A nanobody against a bacterial Fic family protein

The nanobody covers a largely helical surface of a bacterial Fic family protein. One helix runs through the site, presenting aspartates among small and hydrophobic side chains, and neighboring helices and loops form the edges.

Target sequence: MSEKRELKETLLFEKNHRIHGGIYHKMQVDFAYNSNHIEGSRLTHEQTCYIFETQSVDGAVFVNDVFETANHFRCLDWVLDTISEPLSEEYVKQMHRILKAGLMTQQNPEVVIGDYKKYANVVGGIETAKPGEVSAQMAQLLQTYQNLQQPDFYEIAWFHMAFEKIHPFYDGNGRVGRLLLLKMCLENDIVPFYINSESKMFYYAGLKEWQTQGKPNRLLDVFLSMQDDMKAVLDYFEIDYDHTETTASTLAEQHKKWKL

Starting nanobody: QVQLVESGGGLVQAGGSLRLSCAASGFRLYLHTIAWFRRAPGKEREFVAYISAGDGSTEYTDSVKGRFTISRDHAKNTVSLQMNSLRPEDTAVYYCAKRIQIFSETHYYWGQGTRVTVSA

The predicted pose of the binder on its target:
């Protein structure tokens, strides 16, 4: 007697009808909380829920934490409204523009909203793309993705690793990259996922290992585990998905010959 | 689909020991909070022990403290429950579970269970 629903259709329906208690509500809160918490937000999961449900805050909180949460909700809505639009540099820049809107630090001369960084930086001891190289490297990354006929889980994970190595924005690269993961999963009918904040250090270690040593397994392990949590959530809401199972080792072996 | 497979159950005399194992395919157990529950005949599932994602901290229900030990092996991708000094009241089907949160509610994704029978 179970009626199976398609994830994208359900997300759009629940968003457009302001349904609480479904998959849209859960994804909005959990994606915003965990992605912002990885980047240092001090809001709790309960506070994030409260903001989503009431559009208000209770108690003393840091203002930018609230703005970052509200911006993440708006950006996720925008992603859902634009699933069918192809990724482009302008799409990526618009995402950054939405995520960074109205933050109190935007008057800092190093802050560039909705465009690529002006100053070089280092992330986790790894050099990122120099400002003069960012546009060319982003164009090549996006062209590589666009040339894939049916991007699979490995190729989406590779894109994320490469995007974070380019590090095209002054700030907000983590949140942009994770929302691009969501966009790429949805547009390719792959179960999306978020990185729970408890796995932050494993996620960073997986990124670094792939970026410096070409070894994808740790990052793939994190992503597959987070996706499995989302599959359990989809099961709870009776949402259909592809039940094909894989492992990091299988994915890495299948892509051994690719020069990504 | 999460697949959790328990093993190691069986018949044992009171005072004896068993080691239960929970294996997973498709994901890494150490990235999740993994719990053992048990269900005696005619009763509801009850919590036994868990091991937390990340740091691996553990908790036990009072009736098994000092007798049961939960642990994990990253290389084998398993979570184990070492059960010592077994008593007849430990007789149950033991389930490995992965915890998920749906809003304020805690839900569990269950394995098939493994039967433990402790004879007097």
């Amino acid at each position: 007697m179970s009626e199976k629903r398609e994830l994208k259709e359900t997300l759009l329906f629940e968003k457009n009808h302001r349904i609480h208690g479904g998959i849209y509500h859960k994804m909005q809160v959990d994606f915003a909380y965990n992605s912002n918490h990885i980047e240092g937000s001090r809001l709790t999961h309960e506070q994030t829920c409260y903001i989503f449900e009431t559009q208000s805050v209770d108690g003393a909180v840091f203002v930018n934490d609230v703005f970052e949460t509200a911006n993440h909700f708006r950006c996720l809505d925008w992603v859902l409204d634009t699933i069918s639009e192809p990724l482009s540099e302008e799409y990526v820049k618009q995402m950054h523009r939405i995520l960074k809107a109205g933050l109190m630090t935007q008057q800092n001369p190093e802050v560039v909203i909705g465009d690529y960084k002006k100053y070089a930086n280092v992330v986790g001891g790894i050099e990122t793309a120099k400002p003069g190289e960012v546009s060319a490297q982003m164009a090549q990354l996006l062209q590589t993705y666009q040339n894939l006929q049916q991007p699979d889980f490995y190729e989406i994970a590779w894109f994320h690793m490469a995007f974070e190595k380019i590090h095209p924005f002054y700030d907000g690269n983590g949140r942009v990259g994770r929302l691009l993961l969501l966009k790429m999963c949805l547009e390719n009918d792959i179960v999306p996922f978020y990185i729970n904040s408890e796995s932050k250090m494993f996620y960073y270690a997986g990124l670094k290992e792939w970026q410096t040593q070409g070894k994808p397994n740790r990052l793939l392990d994190v992503f597959l585990s987070m996706q499995d949590d989302m599959k359990a959530v989809l099961d709870y809401f009776e949402i259909d998905y592809d039940h094909t199972e894989t492992t990091a080792s299988t994915l890495a072996e299948q892509h051994k010959k690719w020069k990504l | 689909q999460v697949q959790l497979v328990e093993s190691g159950g069986g018949l044992v005399q009171a005072g004896g020991s068993l080691r239960l194992s929970c294996a997973a395919s498709g994901f890494r157990l150490y990235l999740h909070t993994i719990a053992w529950f048990r269900r005696a005949p005619g009763k509801e599932r009850e919590f036994v022990a868990y091991i937390s994602a990340g740091d691996g901290s553990t908790e036990y229900t009072d009736s098994v403290k000092g007798r049961f030990t939960i642990s994990r092996d990253h290389a084998k991708n398993t979570v184990s429950l070492q059960m010592n000094s077994l008593r007849p009241e430990d007789t149950a089907v033991y389930y490995c579970a992965k915890r998920i949160q749906i809003f304020s509610e805690t839900h569990y994704y269950w394995g098939q269970g493994t039967r433990v029978t402790v004879s007097a």

Residues are numbered sequentially along each chain, without an antibody numbering scheme. All structures and changes in binding described here come from computation, not experiment. Each mutant is compared with the parent, meaning the best design so far.

Tyr30Ile, in CDR1, ranks far lower than the starting design. The tyrosine lies against target Phe202, whereas the mutant cannot be placed reliably on the target. A branched aliphatic side chain may be a poor substitute for one aromatic ring meeting another.

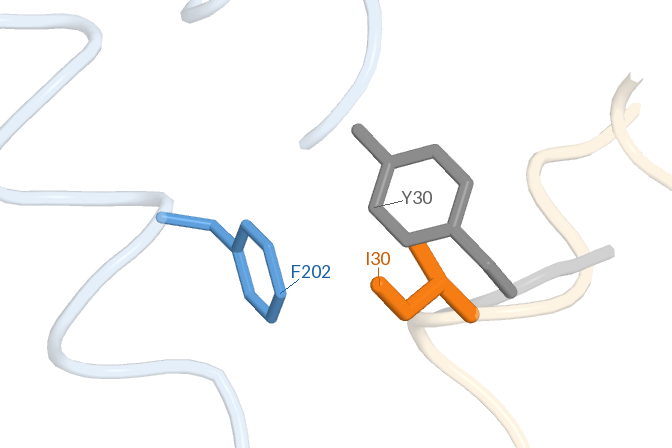
Tyr30Ile beside target Phe202, with the old side chain in gray, the new one in orange and the target in blue. Dashes in these pictures mark polar contacts in a single prediction; the text counts only contacts that most of the models share.

Gly26Ala is computed to be favorable and becomes the parent. Glycine only grazes target Leu224, Thr246 and Thr247, and alanine is similarly peripheral beside Asp228 and Glu245. These faint contacts do not explain the gain.

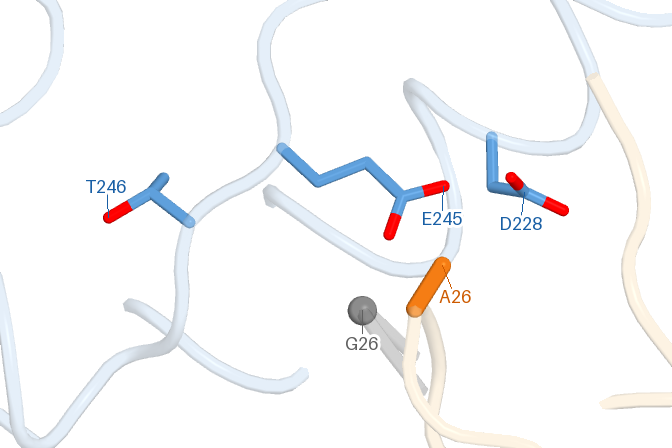
Gly26Ala with target Asp228, Glu245 and Thr246.

For Ala26Gly/Tyr30Glu, predicted affinity is much lower, and no dependable model of the complex emerges. Restoring glycine leaves Glu30 as the only difference from the starting design, which does dock. The likely cause is therefore the exchange of a ring for a carboxylate opposite target Phe202.

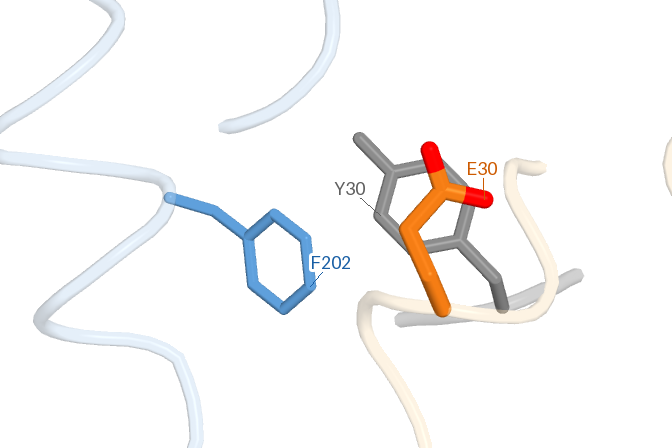
Tyr30Glu with target Phe202.

Tyr109Asn, in CDR3, leaves the ranking essentially unchanged and is not kept. The tyrosine rests on target Ala232 and hydrogen-bonds to its backbone, while asparagine hardly reaches it. Binder Ile100 also loses contact with target Asp229, at no apparent net cost.

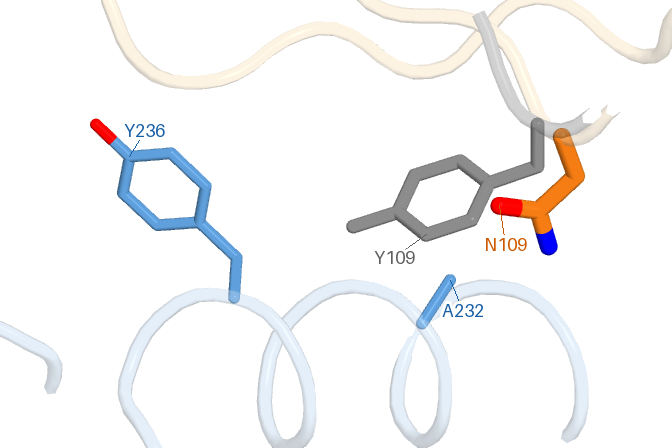
Tyr109Asn with target Ala232 and Tyr236.

Arg28Lys ranks higher and is carried forward. Both residues lie against target Asp221 and hydrogen-bond through their backbone to Ser225, so CDR1 keeps a positive charge beside an acid. Elsewhere, binder His74 gains a contact with target Phe202. A subtle change in fit may be responsible, since the local contacts are the same.

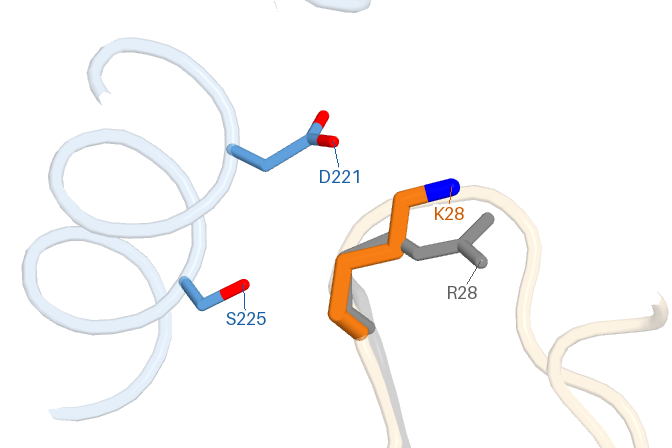
Arg28Lys with target Asp221 and Ser225.

Leu31Thr lowers predicted affinity. This CDR1 leucine sits against target Phe202, Val222 and Ser225. Threonine touches Ser225 and Met226 and makes a backbone hydrogen bond to Asn196, but gives up Phe202 and Val222, and binder Ile102 loses target Val233. The new contacts apparently do not repay the lost hydrophobic ones.

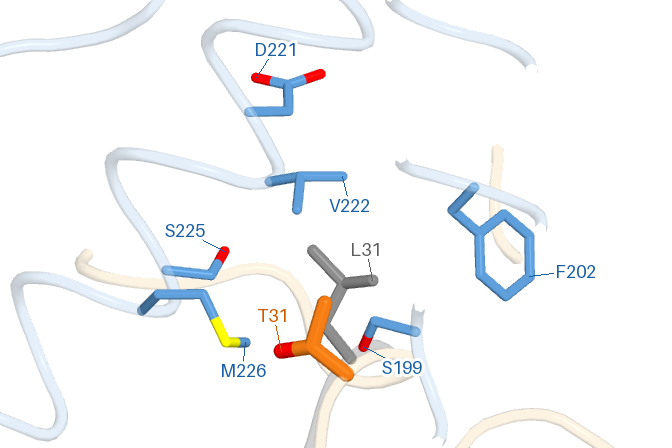
Leu31Thr with target Phe202, Val222, Ser225 and Met226.

With Phe27Val, predicted affinity is higher, and this mutant becomes the parent. The smaller CDR1 side chain keeps the contacts with target Ser225 and Asp228. Binder His74 leaves target Phe202, but the nanobody's N terminus now engages: Gln1 meets target Ala232 and hydrogen-bonds to Asp235, and the backbone of Val2 bonds to target Asp228. Removing the ring plausibly lets this segment settle against the helix.

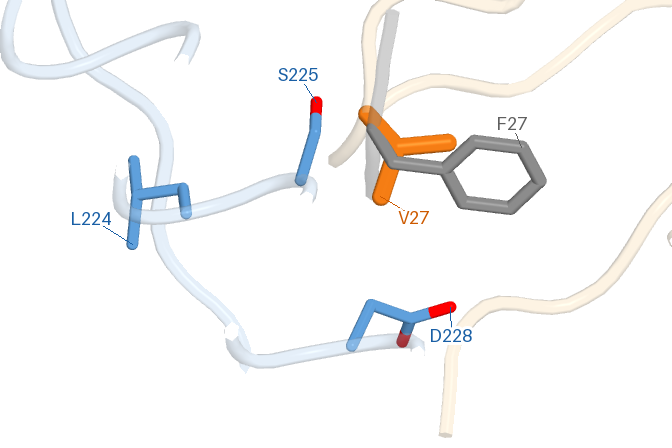
Phe27Val with target Leu224, Ser225 and Asp228.

Ile102Glu is computed to be strongly unfavorable. In CDR3, the isoleucine nestles among target Lys26, Val233 and Tyr236. Glutamate finds hydrogen bonds to Tyr194 and, through its backbone, Lys26, but brings its negative charge close to Asp229, which loses its bond to binder His32. Repulsion and the cost of desolvating a carboxylate probably outweigh the new bonds.

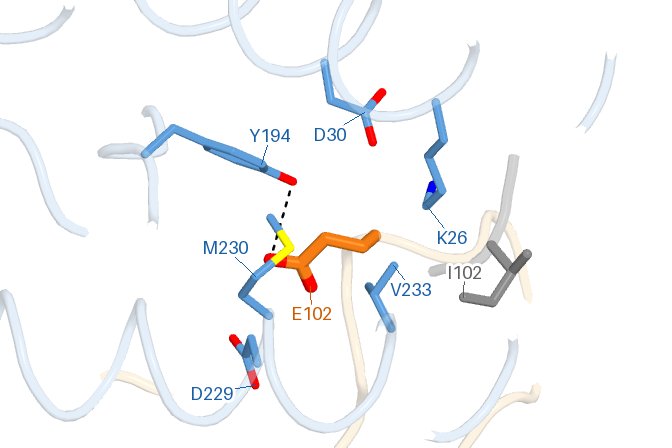
Ile102Glu, with the parent overlaid on the mutant's pose, among target Lys26, Tyr194, Asp229 and Val233.

Tyr109Ile ranks about level with the parent, which is retained. Isoleucine still touches target Ala232 but cannot hydrogen-bond to its backbone. Binder Gln1 meanwhile trades its bond to target Asp235 for a backbone bond to Glu245. The tyrosine hydroxyl again seems dispensable.

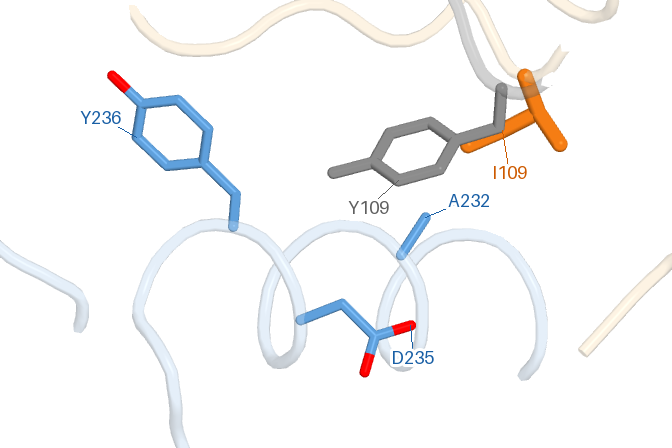
Tyr109Ile with target Ala232, Asp235 and Tyr236.

The CDR3 mutant Phe103Gln ranks lower. The ring lies across target Gly21, His25 and Lys26, whereas glutamine hydrogen-bonds to the Gly21 backbone and leans toward Tyr236 and Phe237. A broad nonpolar face appears to suit this patch better than a flexible amide.

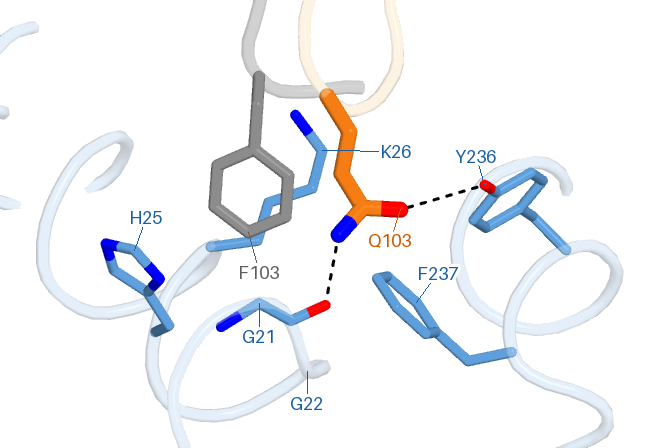
Phe103Gln with target Gly21, His25, Lys26, Tyr236 and Phe237.

Leu31Phe is computed to be neutral, so leucine stays. Phenylalanine preserves the contacts with target Phe202, Val222 and Ser225 and extends to Ser199 and Met226. The site seems to have room for a larger hydrophobic group without rewarding it.

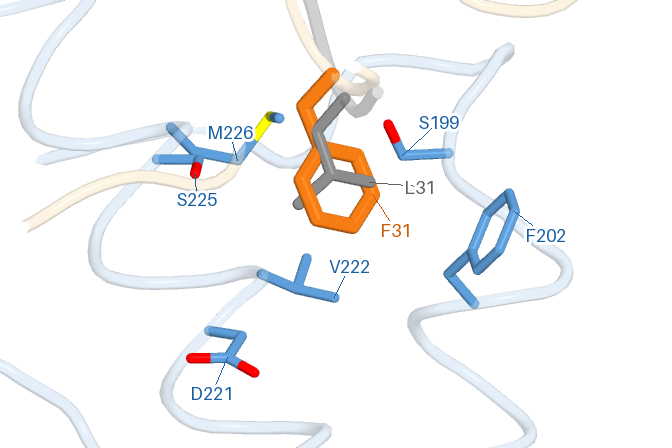
Leu31Phe with target Ser199, Phe202, Val222, Ser225 and Met226.

Predicted affinity is far lower for Val27Arg/Ile100Arg. Both arginines form salt bridges, Arg27 with target Asp228 and Glu245, and Arg100, in CDR3, with Asp229. However, the N-terminal contacts that arrived with Val27 disappear. Bulk at position 27 may displace that segment, and partly burying either charge may be costly, but the two substitutions cannot be separated here.

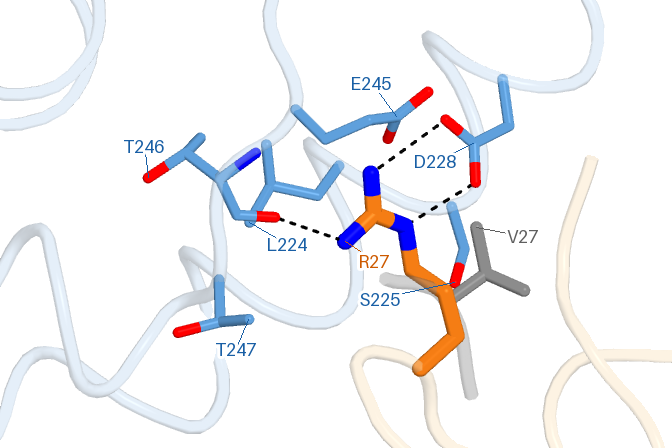
Val27Arg with target Leu224, Asp228, Glu245 and Thr246.

Leu31Asn/Tyr109Leu ranks far below the parent. Asn31 hydrogen-bonds to target Ser199 and Ser225 but abandons Phe202 and Val222, and Leu109 makes no lasting contact. Because other substitutions at 109 are neutral, the polar residue at 31 is the likelier cause, although it is not tested alone.

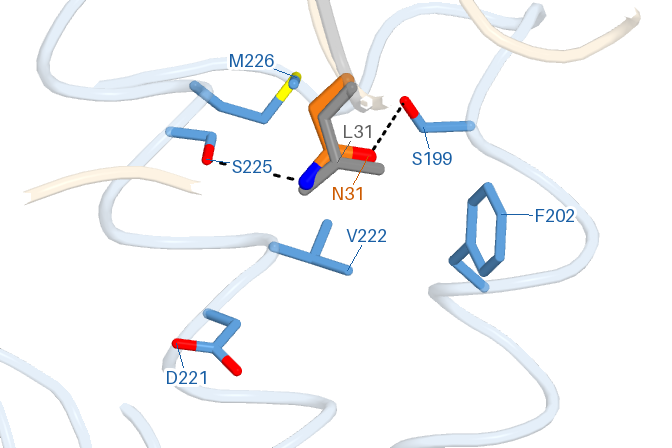
Leu31Asn with target Ser199, Phe202, Val222 and Ser225.

Ala26Gly/Ala53Ile is computed to be favorable, and both substitutions are carried forward. Position 26 remains at the fringe of the interface. In CDR2, Ala53 scarcely reaches target Glu198, while isoleucine lies against both Asn196 and Glu198. Better coverage of this loop is a plausible explanation, but the gain can be assigned only to the pair.

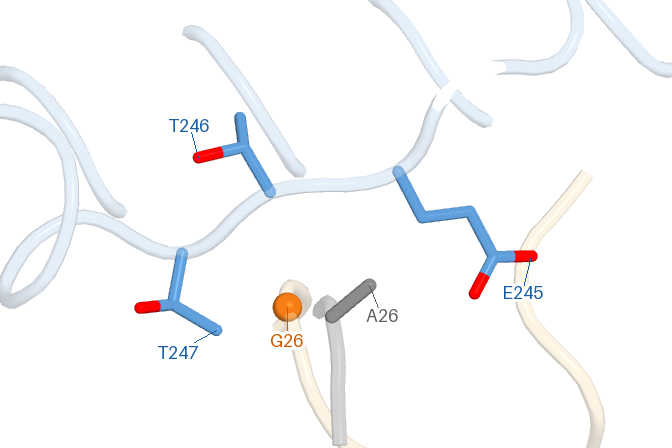
Ala26Gly with target Glu245, Thr246 and Thr247.

Tyr109Asn, made in this new parent, has little effect on predicted affinity and is not adopted. The contact and hydrogen bond with target Ala232 vanish. Binder Ile53 also loses target Asn196, and binder Lys98 its bond to the backbone of target Asp228, which suggests that none of these interactions is decisive.

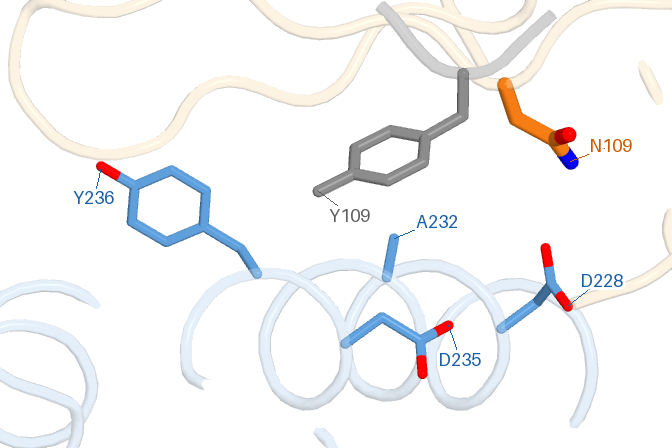
Tyr109Asn with target Asp228, Ala232, Asp235 and Tyr236.

Leu31Asn/Lys98Tyr ranks much lower. Asn31 replaces the hydrophobic contacts with target Phe202, Val222 and Met226 by hydrogen bonds to Asp221 and Ser225. In CDR3, Lys98 forms salt bridges with target Asp228 and Asp229, whereas tyrosine offers a hydrogen bond to Asp229 and contact with Ala232. Binder Gln1 also leaves the helix. Either the lost packing or the lost charge pairing could account for the fall.

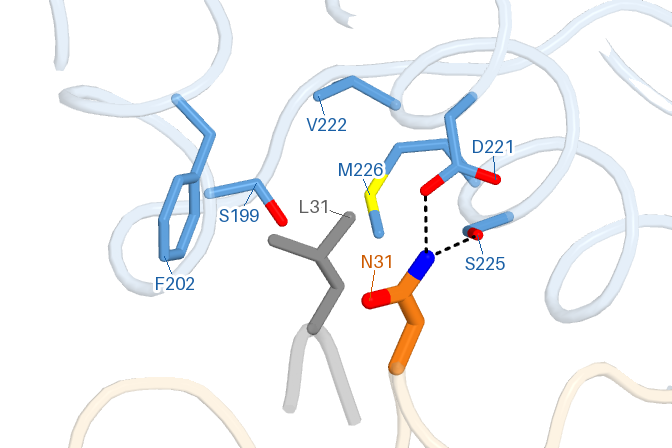
Leu31Asn with target Phe202, Asp221, Val222, Ser225 and Met226.

The best design overall is Phe27Val/Arg28Lys/Ala53Ile, with position 26 back at its original glycine. It ranks far higher than the starting nanobody, and its interface is predicted with confidence.

Final nanobody: QVQLVESGGGLVQAGGSLRLSCAASGVKLYLHTIAWFRRAPGKEREFVAYISIGDGSTEYTDSVKGRFTISRDHAKNTVSLQMNSLRPEDTAVYYCAKRIQIFSETHYYWGQGTRVTVSA

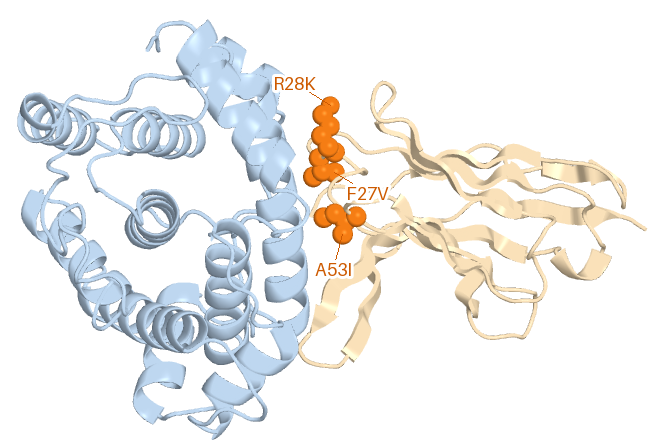
The final complex, with the target in pale blue, the nanobody in pale orange and the side chains that differ from the start as orange spheres.

On this target, the predictions favor a binder that covers the nonpolar patches on either side of an acidic stretch of helix. In CDR1, that means tyrosine at 30 against target Phe202, and leucine or phenylalanine at 31 against Phe202 and Val222. In CDR3, it means isoleucine at 102 against target Val233 and Tyr236, and phenylalanine at 103 over Gly21, His25 and Lys26. In the final model, binder Lys28 pairs with target Asp221, Lys98 with Asp228 and Asp229, and His32 with Asp229, although neither Lys98 nor His32 is tested alone.

The predictions also favor a compact valine at 27, which seems to admit the N terminus, and possibly isoleucine at 53, while position 109 tolerates varied side chains. They disfavor losing the ring at 30, polar replacements at 31 or 103, an acid at 102 near target Asp229, and arginines at 27 and 100 together. In these mutants, new hydrogen bonds and salt bridges do not appear to make up for the nonpolar side chains they replace.